Substitutions in a minibinder against an EGF-like domain-containing protein

The site on the EGF-like domain-containing protein of Rhodosorus marinus posed a problem of mixed chemistry. Its strands and loops placed aromatic and aliphatic side chains beside charged groups and exposed backbone, so a binder had to cover nonpolar surface while satisfying the polar groups it shielded from water. All complexes described here were modelled, and all binding outcomes were predicted from them rather than measured.

Target sequence: MIEDGDECSPNPCLNGATCVDQVADFTCLCKRGFTGERCERAIGLLQVQVVRGRNLPDKDGFLAGKSDPYVRVTAYDIDNKSLSLRTSEKGGDQNPNWNQNLFFGYRSWVSMRIEVMDSDGFFNGRDDQLLPTRIIYVGVPFSGTRSDRICDSSSCRRYVDITFTYRN

Starting minibinder, 67 residues: DDIEDLSDKEEFELLKKNSKSVKVVPVYGSGKYKAVKDINGNVFLFIDGELYQVVNPLKEKIKKLLQ

Predicted complex (target, then binder):
Amino acid sequence: MIEDGDECSPNPCLNGATCVDQVADFTCLCKRGFTGERCERAIGLLQVQVVRGRNLPDKDGFLAGKSDPYVRVTAYDIDNKSLSLRTSEKGGDQNPNWNQNLFFGYRSWVSMRIEVMDSDGFFNGRDDQLLPTRIIYVGVPFSGTRSDRICDSSSCRRYVDITFTYRN
Amino acid sequence: DDIEDLSDKEEFELLKKNSKSVKVVPVYGSGKYKAVKDINGNVFLFIDGELYQVVNPLKEKIKKLLQ
């Protein structure tokens, strides 16, 4: 087989992508929602809005003050690599209103881990969890916006509300 | 806000808002197009009303320009 000049014929790019011919090579312009050398992999845009917390616990311990709550979200991709983003702290507020968007961008996202934390800037720099860790599966491929309430227990007297969107 | 139903133009504006850099780059056919890089290093172009992700080897050239 003699290779001569047109690496885009037949088009090696998948999923409606545009092939751009290069000298002895090609480049794919992938449609939104696709990546990979030939646009073969689906990716999605992940955004998580951390809306509010209610009745969050105070700090534990003998000399503890009020909690300084924040939310950390760690998203995991299909290759088990992660990205962590967090909200600002709401110092001394058991009923914080964050209304903060955490923008994760495009990857083949699979799951996210939601941790409601208390910032400890005084004693040891280690933050404590205020609610049990929540794992949310976002799946691939799909599009959708969902709201979720992360509860302390089945009674859900203490909670954090989030809204997240995964768009492919 | 609600990113579920964004047009390609609206999505490009969202990517620009959340990008570390926005540059005008030369691309195939001698045109100049705006490029953005998201937090994961994906490089996007907005061409004739449509949003594309750029891969190999043009992607690497554009990534260097956006550093």
């Amino acid at each position: 087989m003699i290779e001569d000049g047109d690496e885009c014929s037949p088009n090696p790019c998948l999923n409606g992508a545009t092939c751009v011919d290069q000298v002895a090579d090609f480049t794919c312009l992938c449609k939104r929602g696709f990546t990979g050398e030939r646009c073969e992999r689906a990716i999605g845009l992940l955004q998580v809005q951390v809306v509010r917390g209610r009745n969050l616990p105070d700090k534990d311990g003998f000399l503890a003050g009020k909690s300084d709550p924040y939310v950390r979200v760690t998203a995991y991709d299909i290759d088990n690599k992660s990205l962590s983003l967090r909200t600002s702290e709401k110092g001394g507020d058991q009923n914080p209103n964050w209304n903060q968007n955490l923008f994760f961008g495009y990857r083949s996202w699979v799951s996210m881990r939601i941790e409601v934390m208390d910032s400890d800037g005084f004693f040891n720099g280690r933050d404590d969890q205020l609610l049990p860790t929540r794992i949310i599966y976002v799946g691939v491929p799909f599009s959708g916006t969902r709201s979720d309430r992360i509860c302390d227990s089945s009674s859900c007297r203490r909670y954090v509300d989030i809204t997240f969107t995964y768009r492919n | 806000d609600d990113i579920e139903d964004l047009s390609d133009k609206e999505e490009f504006e969202l990517l620009k808002k959340n990008s570390k850099s926005v540059k005008v780059v030369p691309v195939y056919g001698s045109g100049k197009y705006k490029a953005v890089k998201d937090i994961n290093g994906n490089v996007f172009l907005f061409i004739d009303g449509e949003l594309y992700q750029v891969v190999n080897p043009l992607k690497e050239k554009i990534k260097k320009l956006l550093q």

Each step was made on the current lead, initially the starting design, and compared with it. Substitutions were carried forward only where stated.

Step 1. N40D was predicted to diminish binding. In a binder loop, N40 had hydrogen-bonded to the backbone of target F104 and Y106, and to R107, against which it also rested. The variant could not be placed reliably, leaving its contacts unknown. Aspartate lacks the amide's hydrogen-bond donor, which may explain the loss.

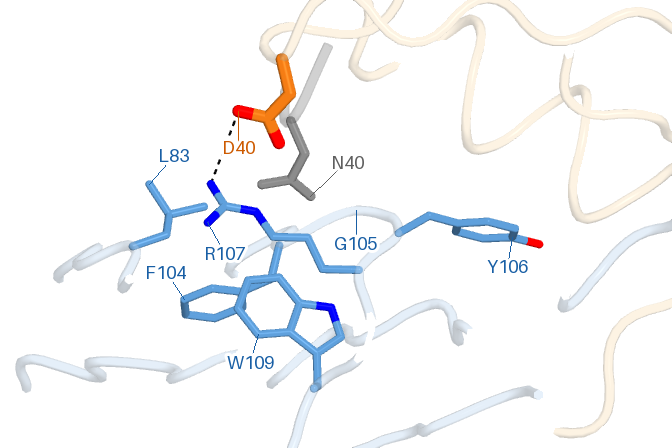
N40D near target F104, Y106 and R107, with the old side chain gray, the new one orange and target residues blue. Throughout, dashed lines are the polar contacts of just the one model drawn; the discussion ignores those that don't recur across predictions.

Step 2. L15V left predicted binding about the same. L15, in the binder's first helix, had lain against target F103, whereas the shorter valine only grazed F103 and Y106. Elsewhere, binder I39 and V55 lost contacts, perhaps offset by a new salt bridge from binder K59 to target D25.

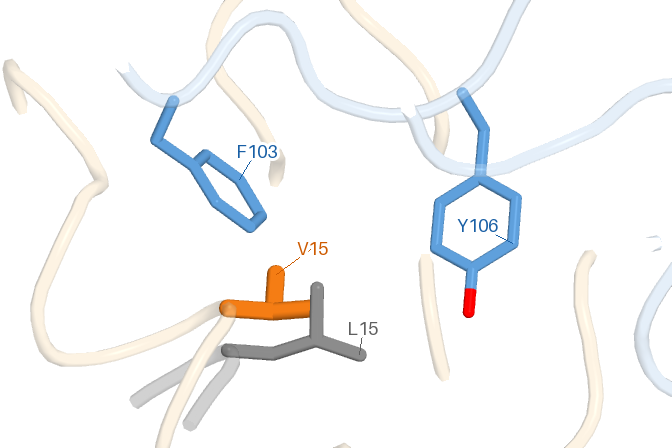
L15V beside target F103 and Y106.

Step 3. With E4D, the modelled interface held steady. The shorter acid in this binder loop still touched target G144 and hydrogen-bonded to T145. A backbone hydrogen bond to target R167 disappeared, apparently at little cost.

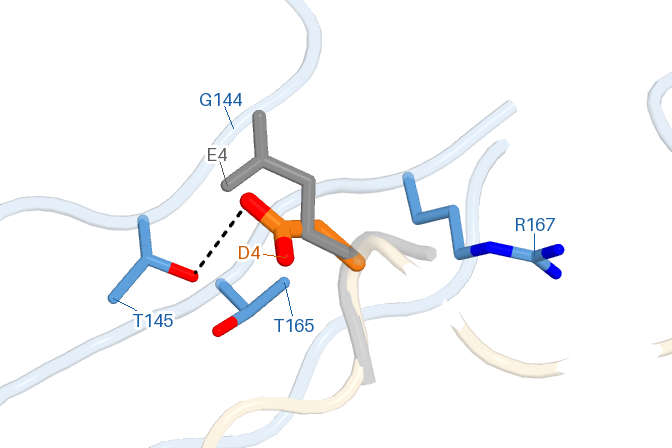
E4D with target G144, T145, T165 and R167.

Step 4. L6W/Y52L brought a predicted loss. Binder loop residue L6 had made a backbone hydrogen bond to target R167, and Y52, in the binder's fourth strand, had covered target L29, C30 and K31. No dependable arrangement of the complex emerged, so neither the added bulk nor the removed ring could be singled out.

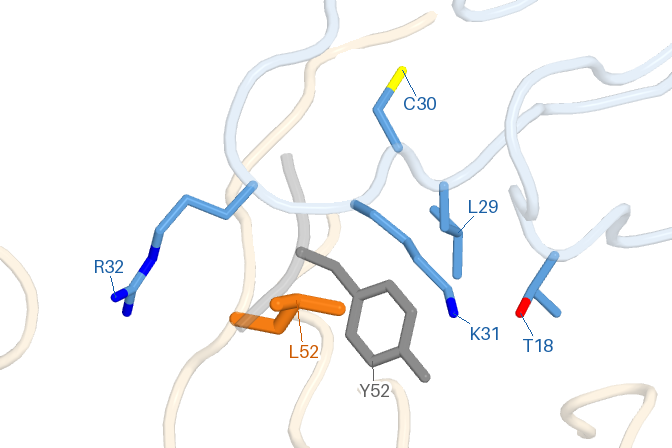
Y52L near target L29, C30 and K31.

Step 5. F44W was predicted to boost binding greatly, and the variant became the current lead. In the binder's third strand, phenylalanine had contacted only target Y106, while tryptophan also reached R32 and I43. The larger indole probably filled this space better, offering a broad face to both aromatic and aliphatic neighbours. Binder L15 moved from target F103 to Y106, and binder E4 and L6 gave up backbone hydrogen bonds to target R167.

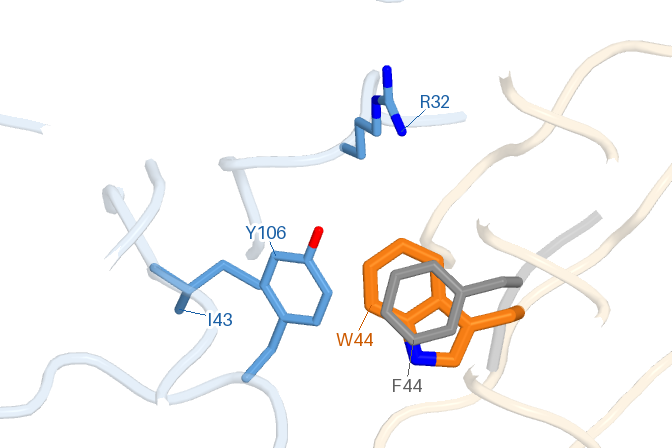
F44W among target R32, I43 and Y106.

Step 6. K59S made no appreciable difference to predicted binding. In the current lead, K59 of the binder's second helix formed a salt bridge with target D25, and serine kept no lasting contact. Such ion pairs often contribute little when water competes for them, as may have happened here.

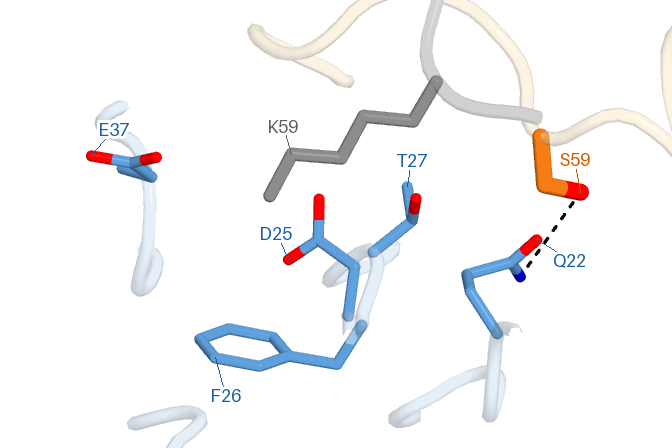
K59S with target D25 and nearby Q22, F26 and T27.

Step 7. V55H was neutral in the prediction. Valine in this binder loop had touched target G36. Histidine spread across target T35, G36 and E37 and hydrogen-bonded to T35 and the G36 backbone, while binder I39 met target L83. The contacts did not explain the absence of a gain.

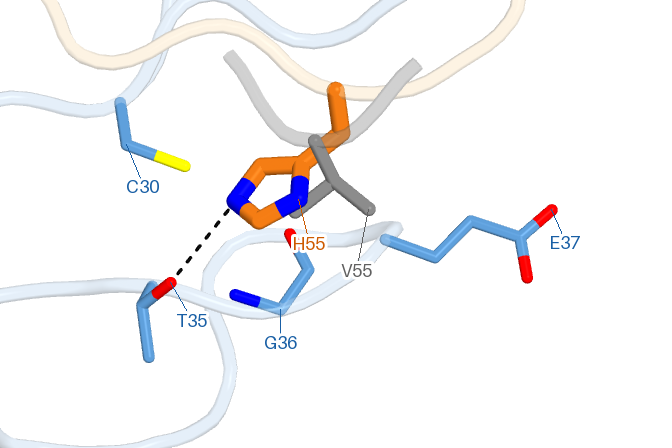
V55H beside target T35, G36 and E37.

Step 8. The modelled interface deteriorated sharply with N40F/K59E. Phenylalanine lay against target L83, R107 and W109 but replaced none of the asparagine's hydrogen bonds, and binder N42 lost its bond to the target Y106 backbone. Binder E59 abandoned the salt bridge to target D25. Since that bridge had been dispensable in step 6, the lost hydrogen bonds were the likelier cause, although the charge reversal could have contributed.

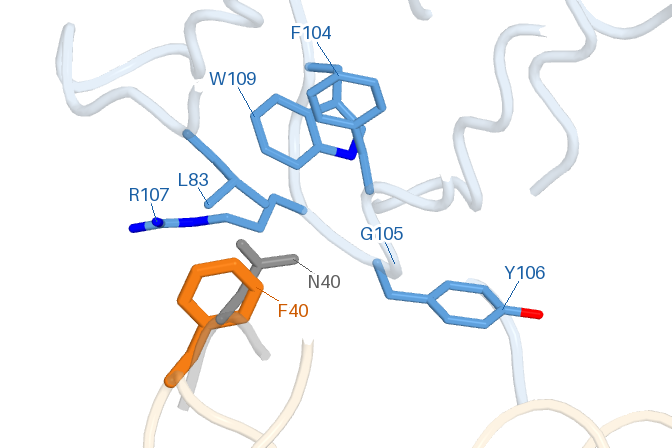
N40F among target L83, F104, Y106, R107 and W109.

Step 9. L15I produced a predicted loss. Isoleucine contacted target Y106 as leucine had, and binder I39 gained contact with target L83, so the contacts offered no explanation. Branching at the beta carbon may have suited this helix less well, though the similarly branched valine had been tolerated before F44W was present.

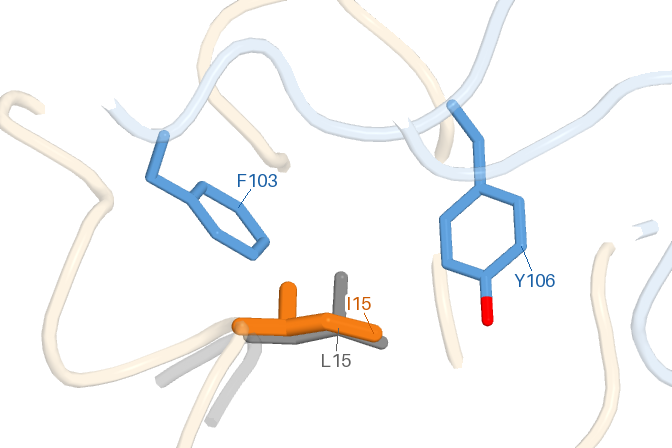
L15I beside target F103 and Y106.

Step 10. Predicted binding was essentially unchanged by E60H. Glutamate in the binder's second helix had no persistent partner on the target, whereas histidine leaned on target Q22. This added contact evidently counted for little.

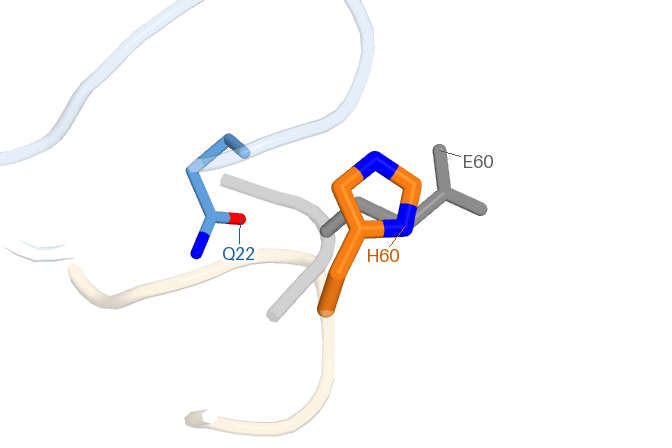
E60H next to target Q22.

Step 11. D38P/K61E was predicted to diminish binding severely. D38, in the binder's second strand, had brushed target Y106, and K61, in its second helix, had rested on target D21 and Q22. Neither replacement held a target contact. Binder N40 lost its hydrogen bonds to target F104, Y106 and R107, and new contacts elsewhere, including a salt bridge from binder E50 to target K31, did not compensate. Proline may have distorted the adjoining loop, but neither substitution was tested alone.

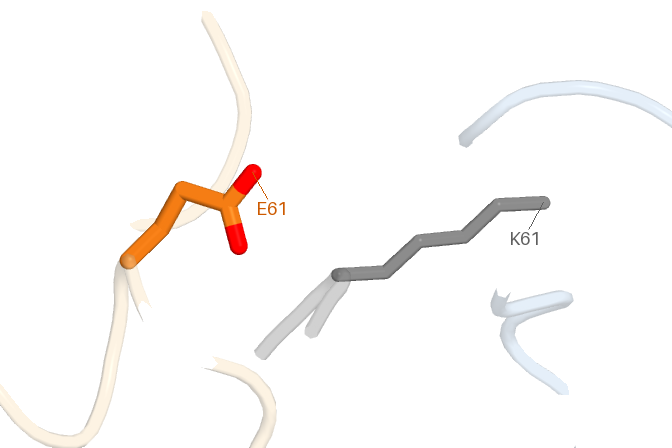
K61E, with the old binder laid onto the new pose and no target residue close enough to draw.

Step 12. With D38E, the modelled interface deteriorated. Glutamate kept the charge and only skimmed target G105 and Y106, much as aspartate had skimmed Y106, while binder I39 gained contact with target L83. Direct contacts did not account for the loss, which suggested that the shorter side chain mattered to the binder's local shape.

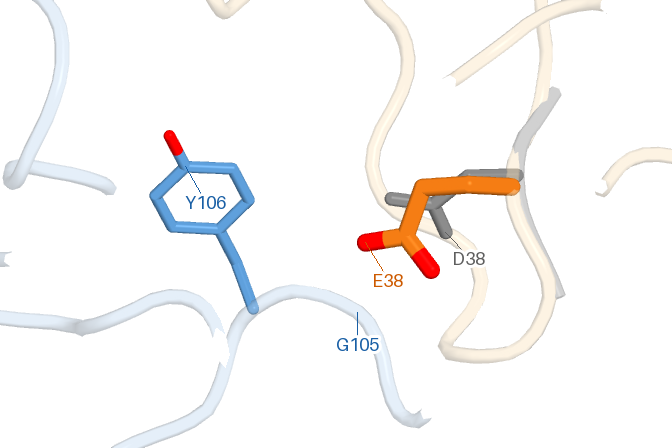
D38E near target G105 and Y106.

Step 13. A large predicted loss followed D38Q/E60T. Glutamine made only glancing contact with target F103 and G105, and binder position 60 remained without a partner. Binder L6 and S7 gained contacts, but E4 lost a hydrogen bond to the target T145 backbone and N40 lost those to target F104 and R107. Together with steps 11 and 12, this suggested that D38 supported the binder's N40 loop, although an effect of E60T was not excluded.

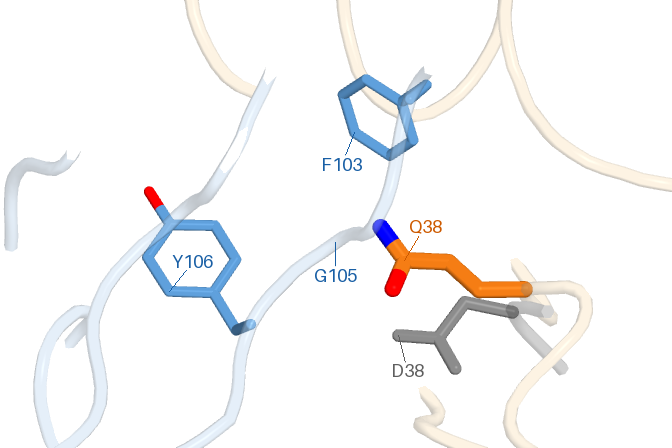
D38Q near target F103, G105 and Y106.

Step 14. The modelled interface improved with Q53S/V55Q, and this variant became the current lead. In the binder's fourth strand, serine kept the main-chain hydrogen bond with target C30 but released T35. Binder Q55 extended over target C28, C30, T35 and G36, paired its backbone with C28 and hydrogen-bonded to the G36 backbone. The binder also shifted: its L6, S7 and I39 engaged target R167, R32 and L83, respectively, while its I3 lost contacts. The small serine may have made room for glutamine, but the gain could be assigned only to the pair.

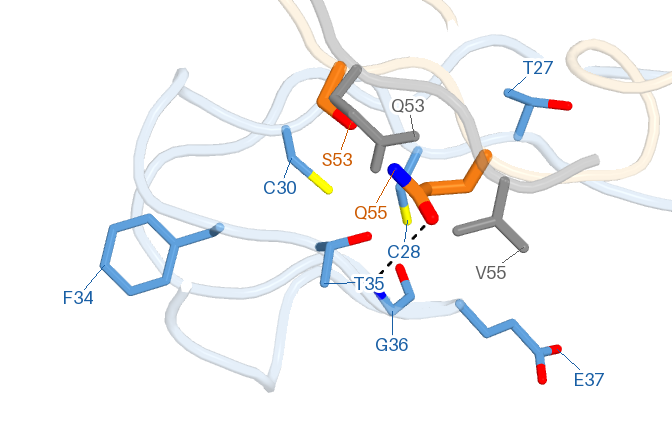
Q53S/V55Q with target C28, C30, T35 and G36.

Step 15. L14Y/Y52M gave neither a predicted gain nor a loss. In the binder's first helix, tyrosine retained leucine's contact with target F103, added L45 and hydrogen-bonded to Q47. Binder M52 stayed on target L29 and also reached T18. These and other new contacts either added little or were balanced by unseen costs.

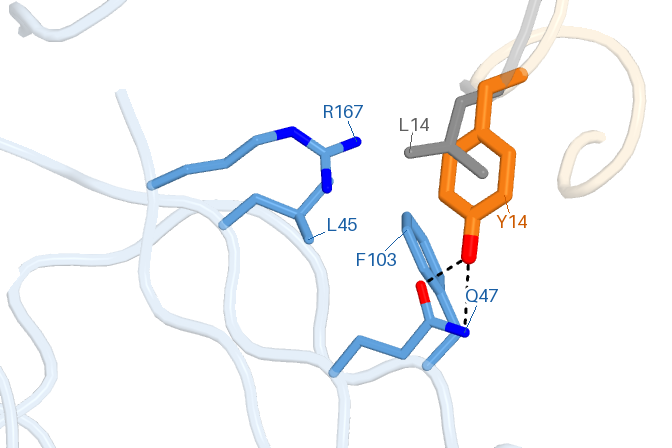
L14Y among target L45, Q47 and F103.

Step 16. L14Y/Y33P was predicted to diminish binding. Binder Y14 made the same contacts as in step 15, and position 33, in the second strand, had no stable target contact before or after. Binder I3 regained contacts, but L6 left target R167, binder Y28 left target V20, and binder Q55 lost its backbone pairing with target C28. Proline, which lacks a backbone NH, plausibly disturbed the binder's sheet, though it was not tested separately.

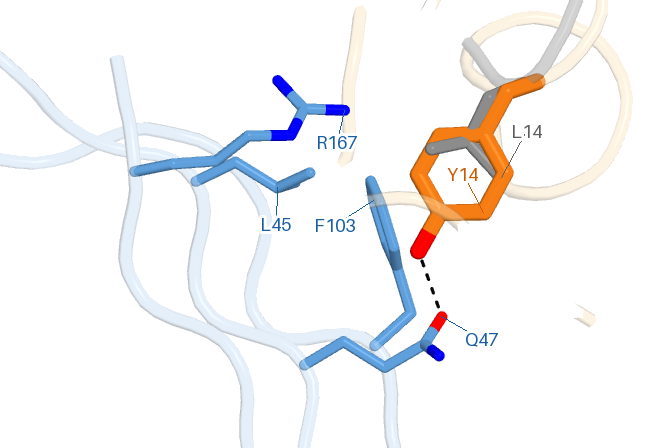
L14Y with target L45, Q47, F103 and R167.

The best design was that of step 14, carrying F44W/Q53S/V55Q. It showed a large predicted gain over the start, and its interface was modelled with confidence.

Final sequence: DDIEDLSDKEEFELLKKNSKSVKVVPVYGSGKYKAVKDINGNVWLFIDGELYSVQNPLKEKIKKLLQ

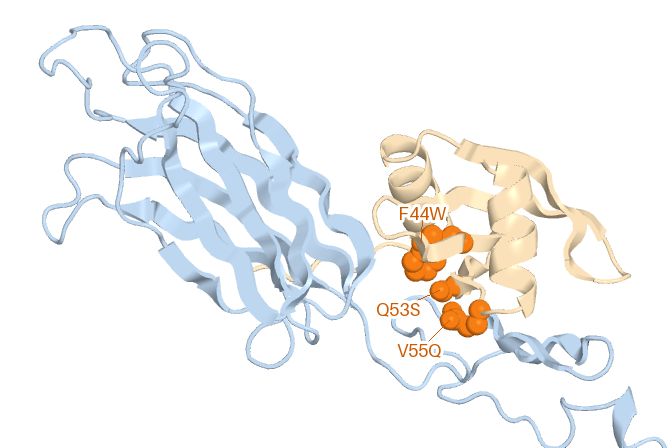
The whole final complex, with the target pale blue, the binder pale orange and side chains that differ from the start as orange spheres.

Overall, the predictions favored a large aromatic residue at binder position 44, where tryptophan lay on target Y106, and an asparagine at position 40 to hydrogen-bond with target R107 and the backbone of F104 and Y106. Aspartate was preferred at binder position 38 despite scant direct contact, as was leucine over isoleucine at 15. Along target C28 to G36, the favored combination was a small serine at binder position 53 with a long, polar glutamine at 55, both paired with the target's backbone. Binder D8 and E11 formed salt bridges with target R32 and R167, respectively, but were never varied. Binder positions 4, 59 and 60 tolerated the single substitutions tried, and extra contacts did not reliably improve predicted binding. The predictions disfavored replacing the amide of binder N40 or altering D38 and, on the weaker evidence of paired substitutions, placing proline in the second strand or combining L6W with Y52L.